Q: What surface of the target does the binder cover?

A: The binder, an antibody Fv, covers a patch of helices and neighbouring loops on a STAS domain-containing protein from Actinoplanes. The helices present hydrophobic side chains and arginines, while the loops are largely acidic.

Q: Here is the target sequence: MDQEHFTISSQPCRLNPDGIRECLILLTGEVDLAARDELRDTLLAVIDRERPDQLVVDLAEVTFLDSEAIGALLDGYLATLITRTVFQLTNANTMIRRVLQILDLQELLCPGS

And here is the starting antibody: VH: EVQLVESGGGLVQPGGSLRLSCAASGFNFSRSQMHWVRQAPGKGLEWVGWILIHFGYTDYADSVKGRFTISADTSKNTAYLQMNSLRAEDTAVYYCARENGALDYWGQGTLVTVSS VL: DIQMTQSPSSLSASVGDRVTITCRASQDIDDELAWYQQKPGKAPKLLIYSADNLRSGVPSRFSGSGSGTDFTLTISSLQPEDFATYYCQQNEEYPLTFGQGTKVEIK

The two are predicted to dock like this:
Amino acid sequence: MDQEHFTISSQPCRLNPDGIRECLILLTGEVDLAARDELRDTLLAVIDRERPDQLVVDLAEVTFLDSEAIGALLDGYLATLITRTVFQLTNANTMIRRVLQILDLQELLCPGS
Amino acid sequence: EVQLVESGGGLVQPGGSLRLSCAASGFNFSRSQMHWVRQAPGKGLEWVGWILIHFGYTDYADSVKGRFTISADTSKNTAYLQMNSLRAEDTAVYYCARENGALDYWGQGTLVTVSS
Amino acid sequence: DIQMTQSPSSLSASVGDRVTITCRASQDIDDELAWYQQKPGKAPKLLIYSADNLRSGVPSRFSGSGSGTDFTLTISSLQPEDFATYYCQQNEEYPLTFGQGTKVEIK
Repeated sequence: MDQEHFTISSQPCRLNPDGIRECLILLTGEVDLAARDELRDTLLAVIDRERPDQLVVDLAEVTFLDSEAIGALLDGYLATLITRTVFQLTNANTMIRRVLQILDLQELLCPGS
Repeated sequence: EVQLVESGGGLVQPGGSLRLSCAASGFNFSRSQMHWVRQAPGKGLEWVGWILIHFGYTDYADSVKGRFTISADTSKNTAYLQMNSLRAEDTAVYYCARENGALDYWGQGTLVTVSS
Repeated sequence: DIQMTQSPSSLSASVGDRVTITCRASQDIDDELAWYQQKPGKAPKLLIYSADNLRSGVPSRFSGSGSGTDFTLTISSLQPEDFATYYCQQNEEYPLTFGQGTKVEIK
């Protein structure tokens, strides 16, 4: 498989059945230094403008994460602690789960409170 | 075309050392996970260890931990298995394999014989 | 460590037979299971990943099923080229572990 690019797509925020406002960001491809600034800015903008109860980053189509991209995700996570937004990464493949586990970040795969 | 080619196998005495190489081509080596798996003659498959190349992280089976070291050289697209303090039970065909959801490509294997 | 137990360890079958091989994990591995085929003198070849996903290029007579602890590889109509040893392997946690293998022989 030839993975030469990434995408970052913020979806319209929605009110789920539990009454929780949830925003979803979809990532695809090889998410690395080339994506870092856009990812950080997208996360921070959604948090600031939408003020969601939960922010979910969907990794189902992500084939690679490096330390620069993880740094951007952590910047978003730290911002959600200030706004009391629940931050969650979902649908990570086995390699991504191993990367997060090695960096002691596996907690991001579970809903926090 | 993905290709993995192991080399460096041979006959070595107990307590000796040997380095195996796994030359890789046809995929993004630096962003890959590579495994070593061995098979003793007439026996099943045994996982030896792994490297997450970009980050340089490794892990090993208990049976080889402390004696074997996995490394990679991204400038040569080559993974290595350094085997020290070799024992008779290390005699096996050694394969390198790429992981992409599972071990989807394997080399042809290289035989290591540890015998007096 | 997660132990993988295959059954049977060997079987004899004729061309055209339906063949079923089972694999049991000592703990829940969700769907993190792969099946490999190995012929004498050759490296293993991936058939099935994530329990039930057929690798591209593998004949559709091969299928996988199961989740949790119990998994099955099925060959719906055995062909002459399918006489080989088959291994399951869990990819849930390190160390990665294989079943002991199932040898499928001509009857």

Numbering runs sequentially along each chain. Where do the answers come from?

A: Both the structures and the binding changes are a computational model's predictions, not measurements.

Q: Round one makes heavy-chain Y57F in CDR-H2 and light-chain N91D in CDR-L3. What happens?

A: Predicted affinity stays about the same. Phe57 keeps the tyrosine's contacts with target Ile102 and Leu103 and adds Val99. Light-chain position 91 trades a hydrogen bond to target Arg98 for a backbone hydrogen bond with Thr94. The starting antibody remains the running best.

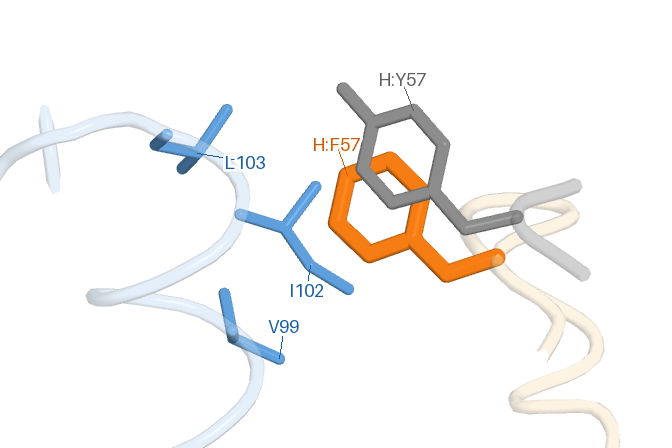
Heavy-chain Y57F beside target Val99, Ile102 and Leu103, with the old side chain gray, the new one orange and target residues blue. Dashes in these pictures mark polar contacts in a single prediction; only those that persist from model to model count as bonds in the text.

Q: What about heavy-chain Y57L with light-chain N91E?

A: That pair is predicted to impair binding and is dropped. Leu57 reaches target Ile102 but no longer Leu103, and Glu91 gives up the bond to target Arg98 without finding a stable partner. Heavy-chain Gln33 also loses contact with target Met95.

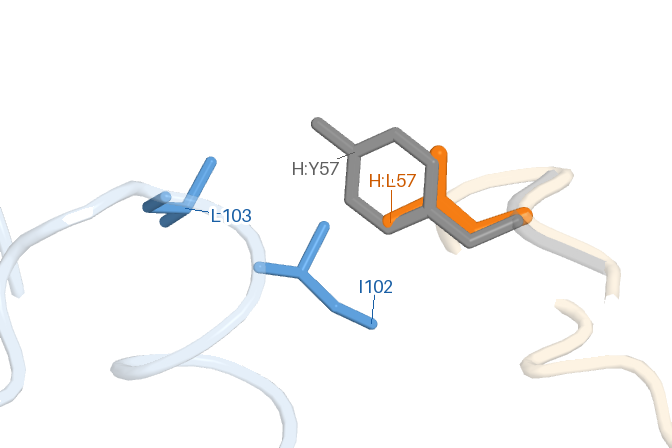
Heavy-chain Y57L beside target Ile102 and Leu103.

Q: And heavy-chain L52W with light-chain Y94D?

A: Predicted affinity falls sharply, so neither is kept. Leu52 lies against target Met95, while Tyr94 rests on target Arg98 and hydrogen-bonds to it. The variant cannot be placed reliably, so crowding by the larger tryptophan is only a possibility.

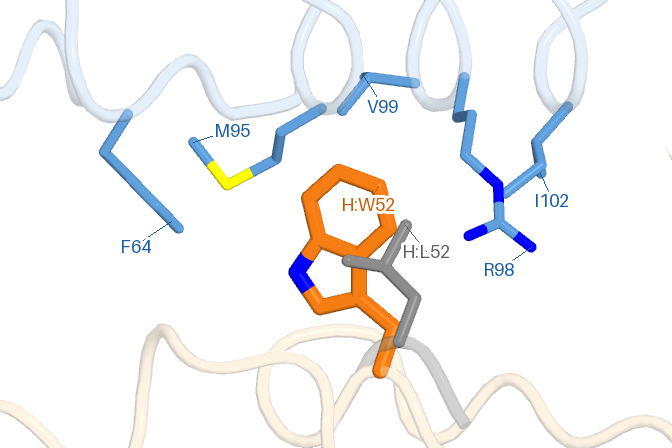
Heavy-chain L52W among target Phe64, Met95, Arg98, Val99 and Ile102.

Q: How does heavy-chain F55I/E99K fare?

A: It is expected to reduce affinity greatly and is discarded. Phe55 normally contacts target Asp66 and Val99, and Glu99 in CDR-H3 forms a salt bridge with target Arg98. No dependable structure emerges, but lysine would plausibly repel that arginine.

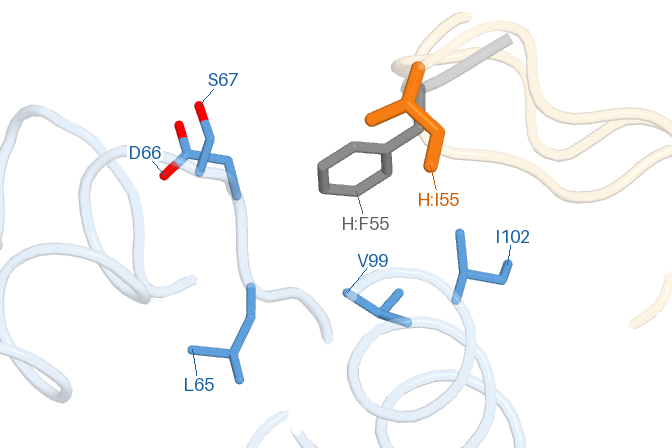
Heavy-chain F55I, laid onto the earlier design's pose, near target Asp66 and Val99.

Q: What comes of heavy-chain R31H/F55V?

A: This variant is predicted to bind far more weakly, leaving the running best unchanged. Arg31 in CDR-H1 forms salt bridges with target Glu30 and Asp32 and leans on Phe64. The new arrangement is uncertain, though a mostly neutral histidine probably suits those acids poorly, and valine offers less surface than the ring of heavy-chain Phe55.

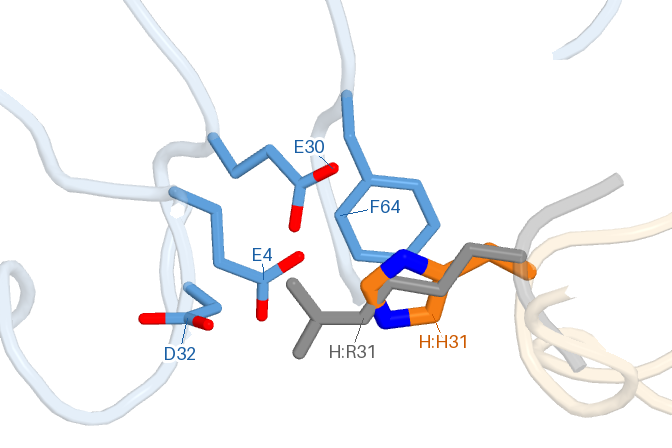
Heavy-chain R31H near target Glu30, Asp32 and Phe64.

Q: Round six makes heavy-chain N28R/Y57F. What is the result?

A: Predicted affinity rises, and this becomes the running best. Asn28 only grazes target Glu30, whereas Arg28 forms a salt bridge with it. Phe57, lacking tyrosine's hydroxyl, again adds target Val99 to its hydrophobic contacts. Heavy-chain Phe55 reaches target Ser67, and light-chain Asn91 and Glu92 gain backbone hydrogen bonds with target Thr94, although heavy-chain Trp50 leaves target Ile102. This round cannot divide the credit between the mutations.

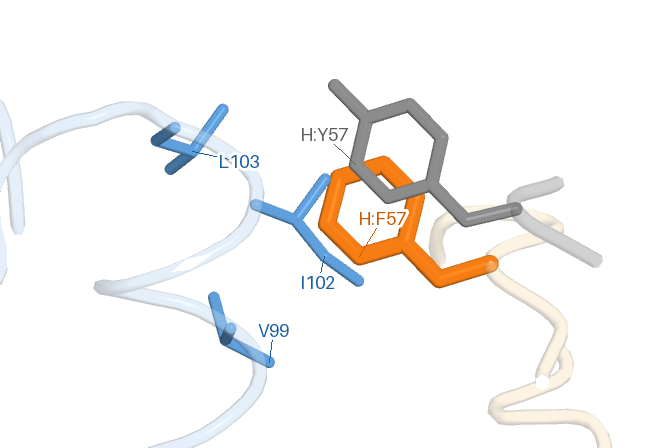
Heavy-chain Y57F with target Val99, Ile102 and Leu103.

Q: On that background, what does heavy-chain R28H/D59L do?

A: It is predicted to impair binding and is set aside. His28 has no lasting hold on target Glu30, and Leu59 merely rests against target Arg98, where the aspartate forms a salt bridge. Light-chain backbone hydrogen bonds with target Thr94 and Arg97 also disappear.

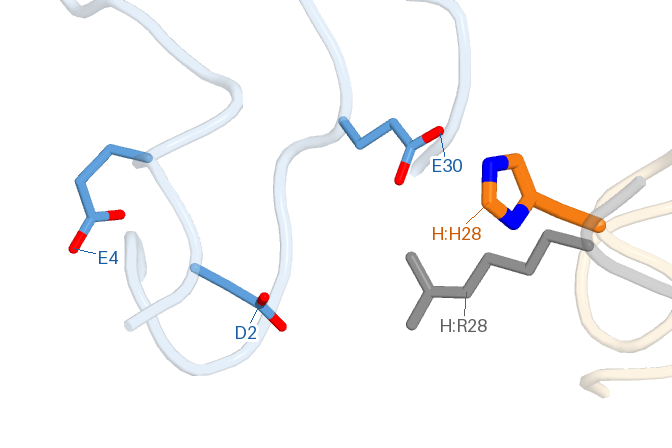
Heavy-chain R28H near target Asp2, Glu4 and Glu30.

Q: And light-chain Y94L alone?

A: It is expected to enhance affinity greatly and joins the running best. Tyr94 here touches target Thr94 and Arg98, while leucine keeps only Arg98. In the heavy chain, Gln33 gains a hydrogen bond to target Arg98, Glu99 gains one to target Thr94, and Trp50 regains target Ile102. The smaller side chain may let its neighbours settle better. That apparently outweighs losses that include heavy-chain Asp59's salt bridge and heavy-chain Phe57's contact with target Leu103.

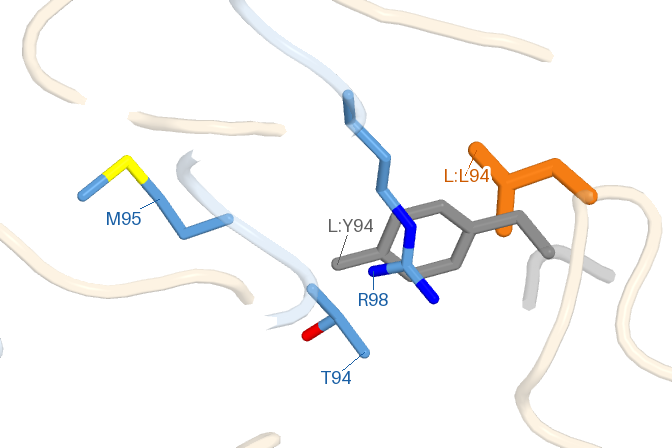
Light-chain Y94L beside target Thr94, Met95 and Arg98.

Q: What about heavy-chain L52A with light-chain E32M in CDR-L1?

A: Together they are predicted to improve binding, and both carry forward. Ala52 still contacts target Met95, while Met32 gives up a salt bridge with target Arg97 and only brushes it and Thr94. Heavy-chain Phe57 recovers target Leu103, and light-chain Asn91's bond to target Arg98 becomes a backbone hydrogen bond. Alanine might allow a closer fit, but the contacts do not clearly explain the gain, and neither mutation is tested alone.

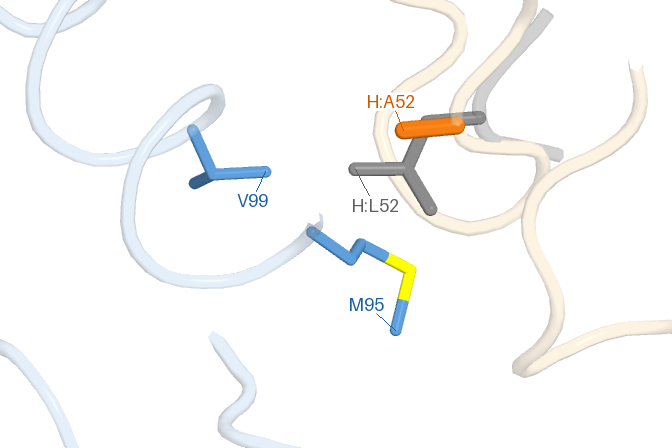
Heavy-chain L52A beside target Met95 and Val99.

Q: How does heavy-chain R28Y/R31W turn out?

A: Predicted affinity falls steeply, and both arginines stay. Each pairs with target Glu30, and Arg31 also engages target Asp32 and Phe64. The variant has no trustworthy pose, but uncharged rings presumably match this acidic patch poorly.

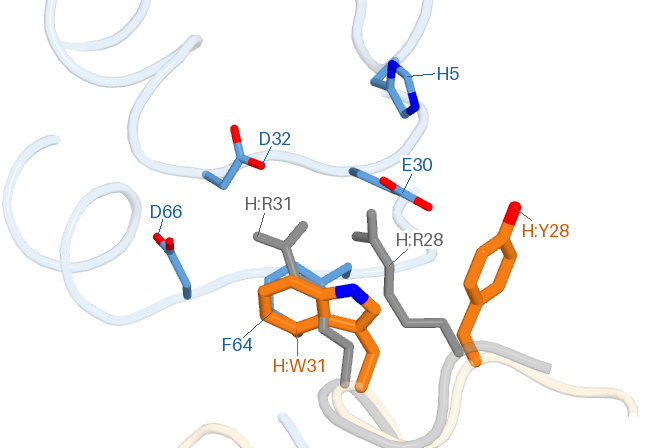
Heavy-chain R28Y/R31W near target Glu30, Asp32, Phe64 and Asp66.

Q: And heavy-chain W50M/A52N, both in CDR-H2?

A: The antibody is predicted to bind much more weakly, so the pair is dropped. Trp50 spans target Arg98 and Ile102, whereas methionine scarcely reaches Arg98. Polar Asn52 only skims target Met95 and Val99, and heavy-chain Gln33 loses its hydrogen bonds to target Thr94 and Arg98. Packing along this helix seems to loosen.

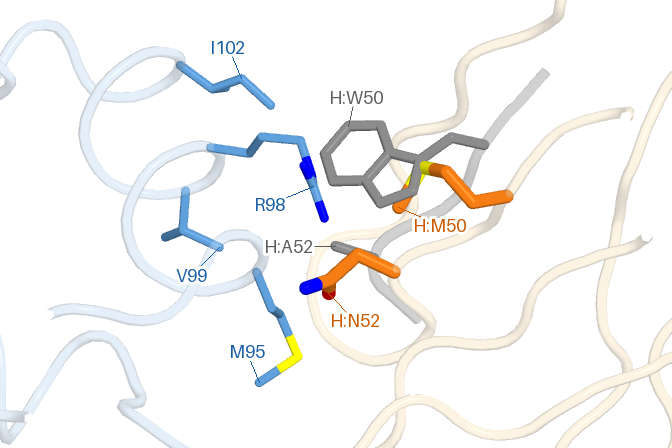
Heavy-chain W50M/A52N with target Met95, Arg98, Val99 and Ile102.

Q: What does heavy-chain H35Y do in CDR-H1?

A: It is expected to reduce affinity, so histidine stays. Tyr35 gains a hydrogen bond to target Arg98, which His35 hardly touches, so the contacts do not explain the decline. The larger ring may be awkward to accommodate.

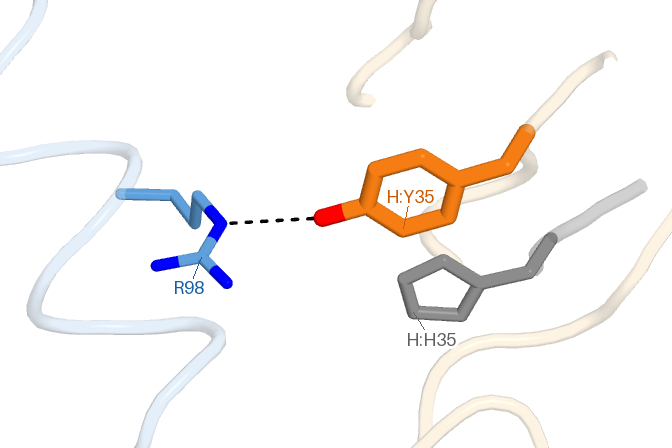
Heavy-chain H35Y beside target Arg98.

Q: Round thirteen makes heavy-chain Q33Y/W50Y. What follows?

A: Predicted affinity falls a long way, and the running best stands. Tyr33 still lies against target Met95 but lacks glutamine's hydrogen bonds to Thr94 and Arg98. Tyr50 makes only glancing contact with target Arg98 and Ile102. As with methionine, this suggests that tryptophan's broad ring is hard to replace, though both tests involve a second mutation.

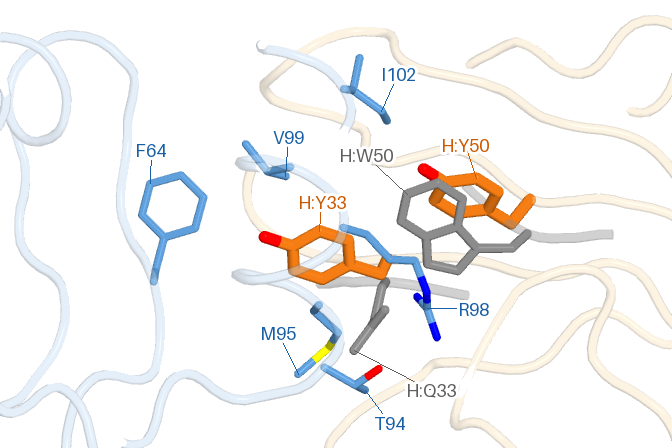
Heavy-chain Q33Y/W50Y near target Thr94, Met95, Arg98 and Ile102.

Q: What about heavy-chain R31Y/W50R?

A: It is predicted to impair binding severely and is not kept. The antibody shifts to a different pose. Position 31 leaves the acidic patch for target Leu74, Leu78 and Leu105. Position 50 leaves target Arg98 and Ile102, its arginine bonding to the backbone of target Leu81, close to the like charge of Arg84. The original site has probably lost too much support.

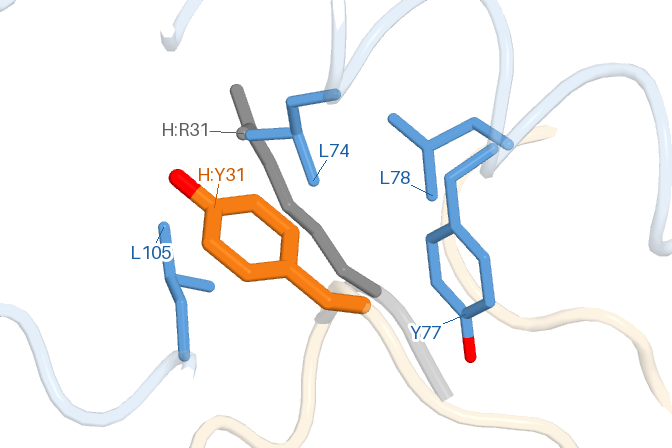
Heavy-chain R31Y, with the old binder laid onto the new pose, near target Leu74, Tyr77, Leu78 and Leu105.

Q: And heavy-chain S32N/F55L?

A: This variant is predicted to bind more weakly and is left behind. Heavy-chain position 32 just brushes target Met95 either way. Phe55 covers target Asp66, Ile70 and Val99, but leucine retains only Val99, and heavy-chain His54 loses target Asp66 too. The missing ring is the likelier cause.

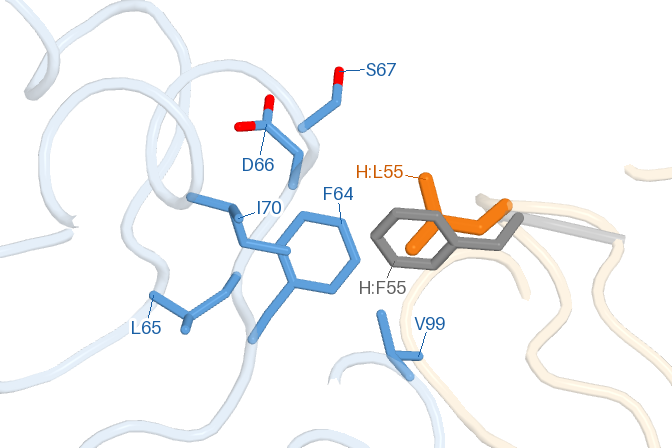
Heavy-chain F55L among target Phe64, Asp66, Ile70 and Val99.

Q: What happens with heavy-chain R28S alone?

A: Predicted affinity is essentially unchanged, and the running best keeps arginine. Serine loses the salt bridge to target Glu30 and makes no persistent contact, suggesting that this bridge contributes little.

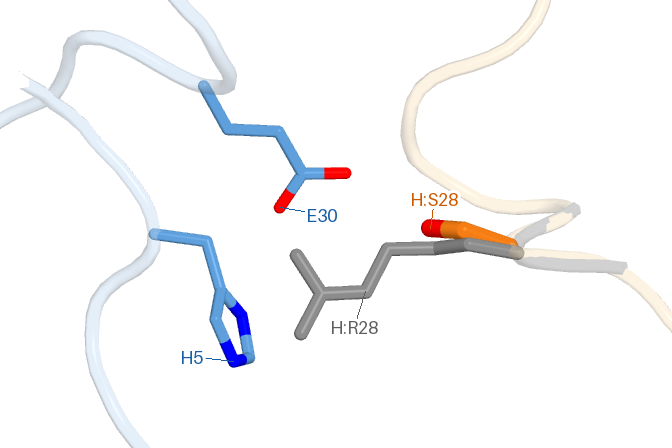
Heavy-chain R28S near target His5 and Glu30.

Q: And heavy-chain R28N, which restores the starting residue?

A: Binding is expected to stay about level, so the running best holds. Asn28 only grazes target Glu30 in place of the salt bridge. This hints that heavy-chain Y57F matters more in round six, although the background has since changed and Y57F shows no gain alongside light-chain N91D.

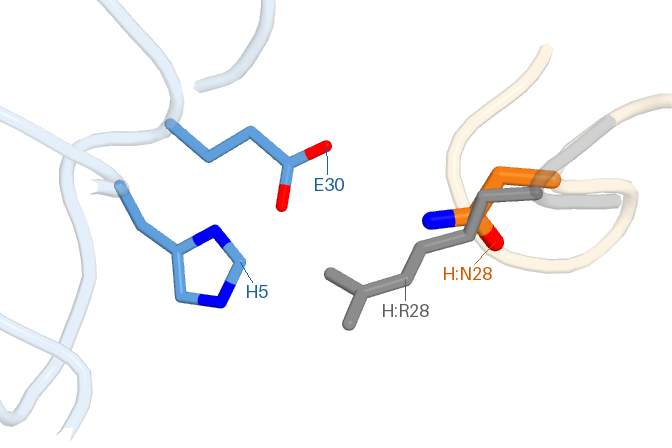
Heavy-chain R28N near target His5 and Glu30.

Q: Which design is best overall?

A: The one carrying heavy-chain N28R/L52A/Y57F and light-chain E32M/Y94L. It is predicted to bind far more tightly than the start, with a confidently modelled interface.

Its sequence is: VH: EVQLVESGGGLVQPGGSLRLSCAASGFRFSRSQMHWVRQAPGKGLEWVGWIAIHFGFTDYADSVKGRFTISADTSKNTAYLQMNSLRAEDTAVYYCARENGALDYWGQGTLVTVSS VL: DIQMTQSPSSLSASVGDRVTITCRASQDIDDMLAWYQQKPGKAPKLLIYSADNLRSGVPSRFSGSGSGTDFTLTISSLQPEDFATYYCQQNEELPLTFGQGTKVEIK

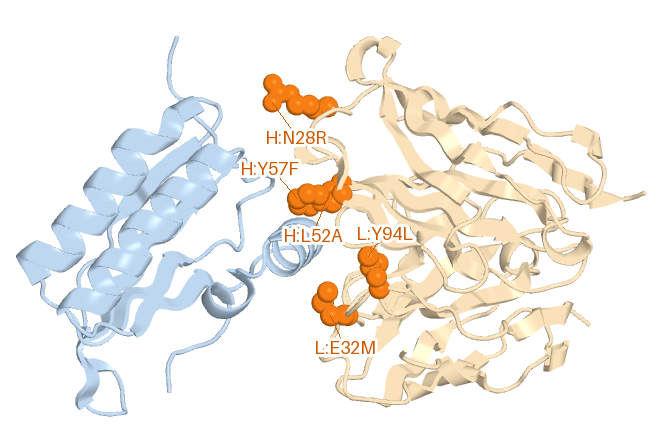
The whole final complex, with the target pale blue, the binder pale orange and side chains that differ from the start as orange spheres.

Q: What does this target want from a binder?

A: The predictions favor surrounding target Arg98 with complementary chemistry: an acid at heavy-chain 99, a hydrogen-bonding glutamine at heavy-chain 33, tryptophan at heavy-chain 50 and leucine at light-chain 94. That leucine is the only gain traced to a single mutation.

Across target Met95, Val99, Ile102 and Leu103, they favor nonpolar heavy-chain side chains, with phenylalanines at 55 and 57 and a small alanine sufficing at 52. At the acidic loops, they favor heavy-chain Arg31 against target Glu30 and Asp32, while heavy-chain 28 accepts arginine, serine or asparagine. Heavy-chain His54 on target Phe64 and Asp66, and light-chain Glu92 paired with target Arg97, also contribute contacts but are never varied.

The predictions argue against removing the charge at heavy-chain 31, reversing it at 99, shrinking the rings at 50 and 55, or adding large aromatics at 33, 35 and 52, though most of that evidence comes from paired mutations. Overall, they favor a close fit around target Arg98 and its hydrophobic neighbours over simply adding hydrogen bonds or salt bridges.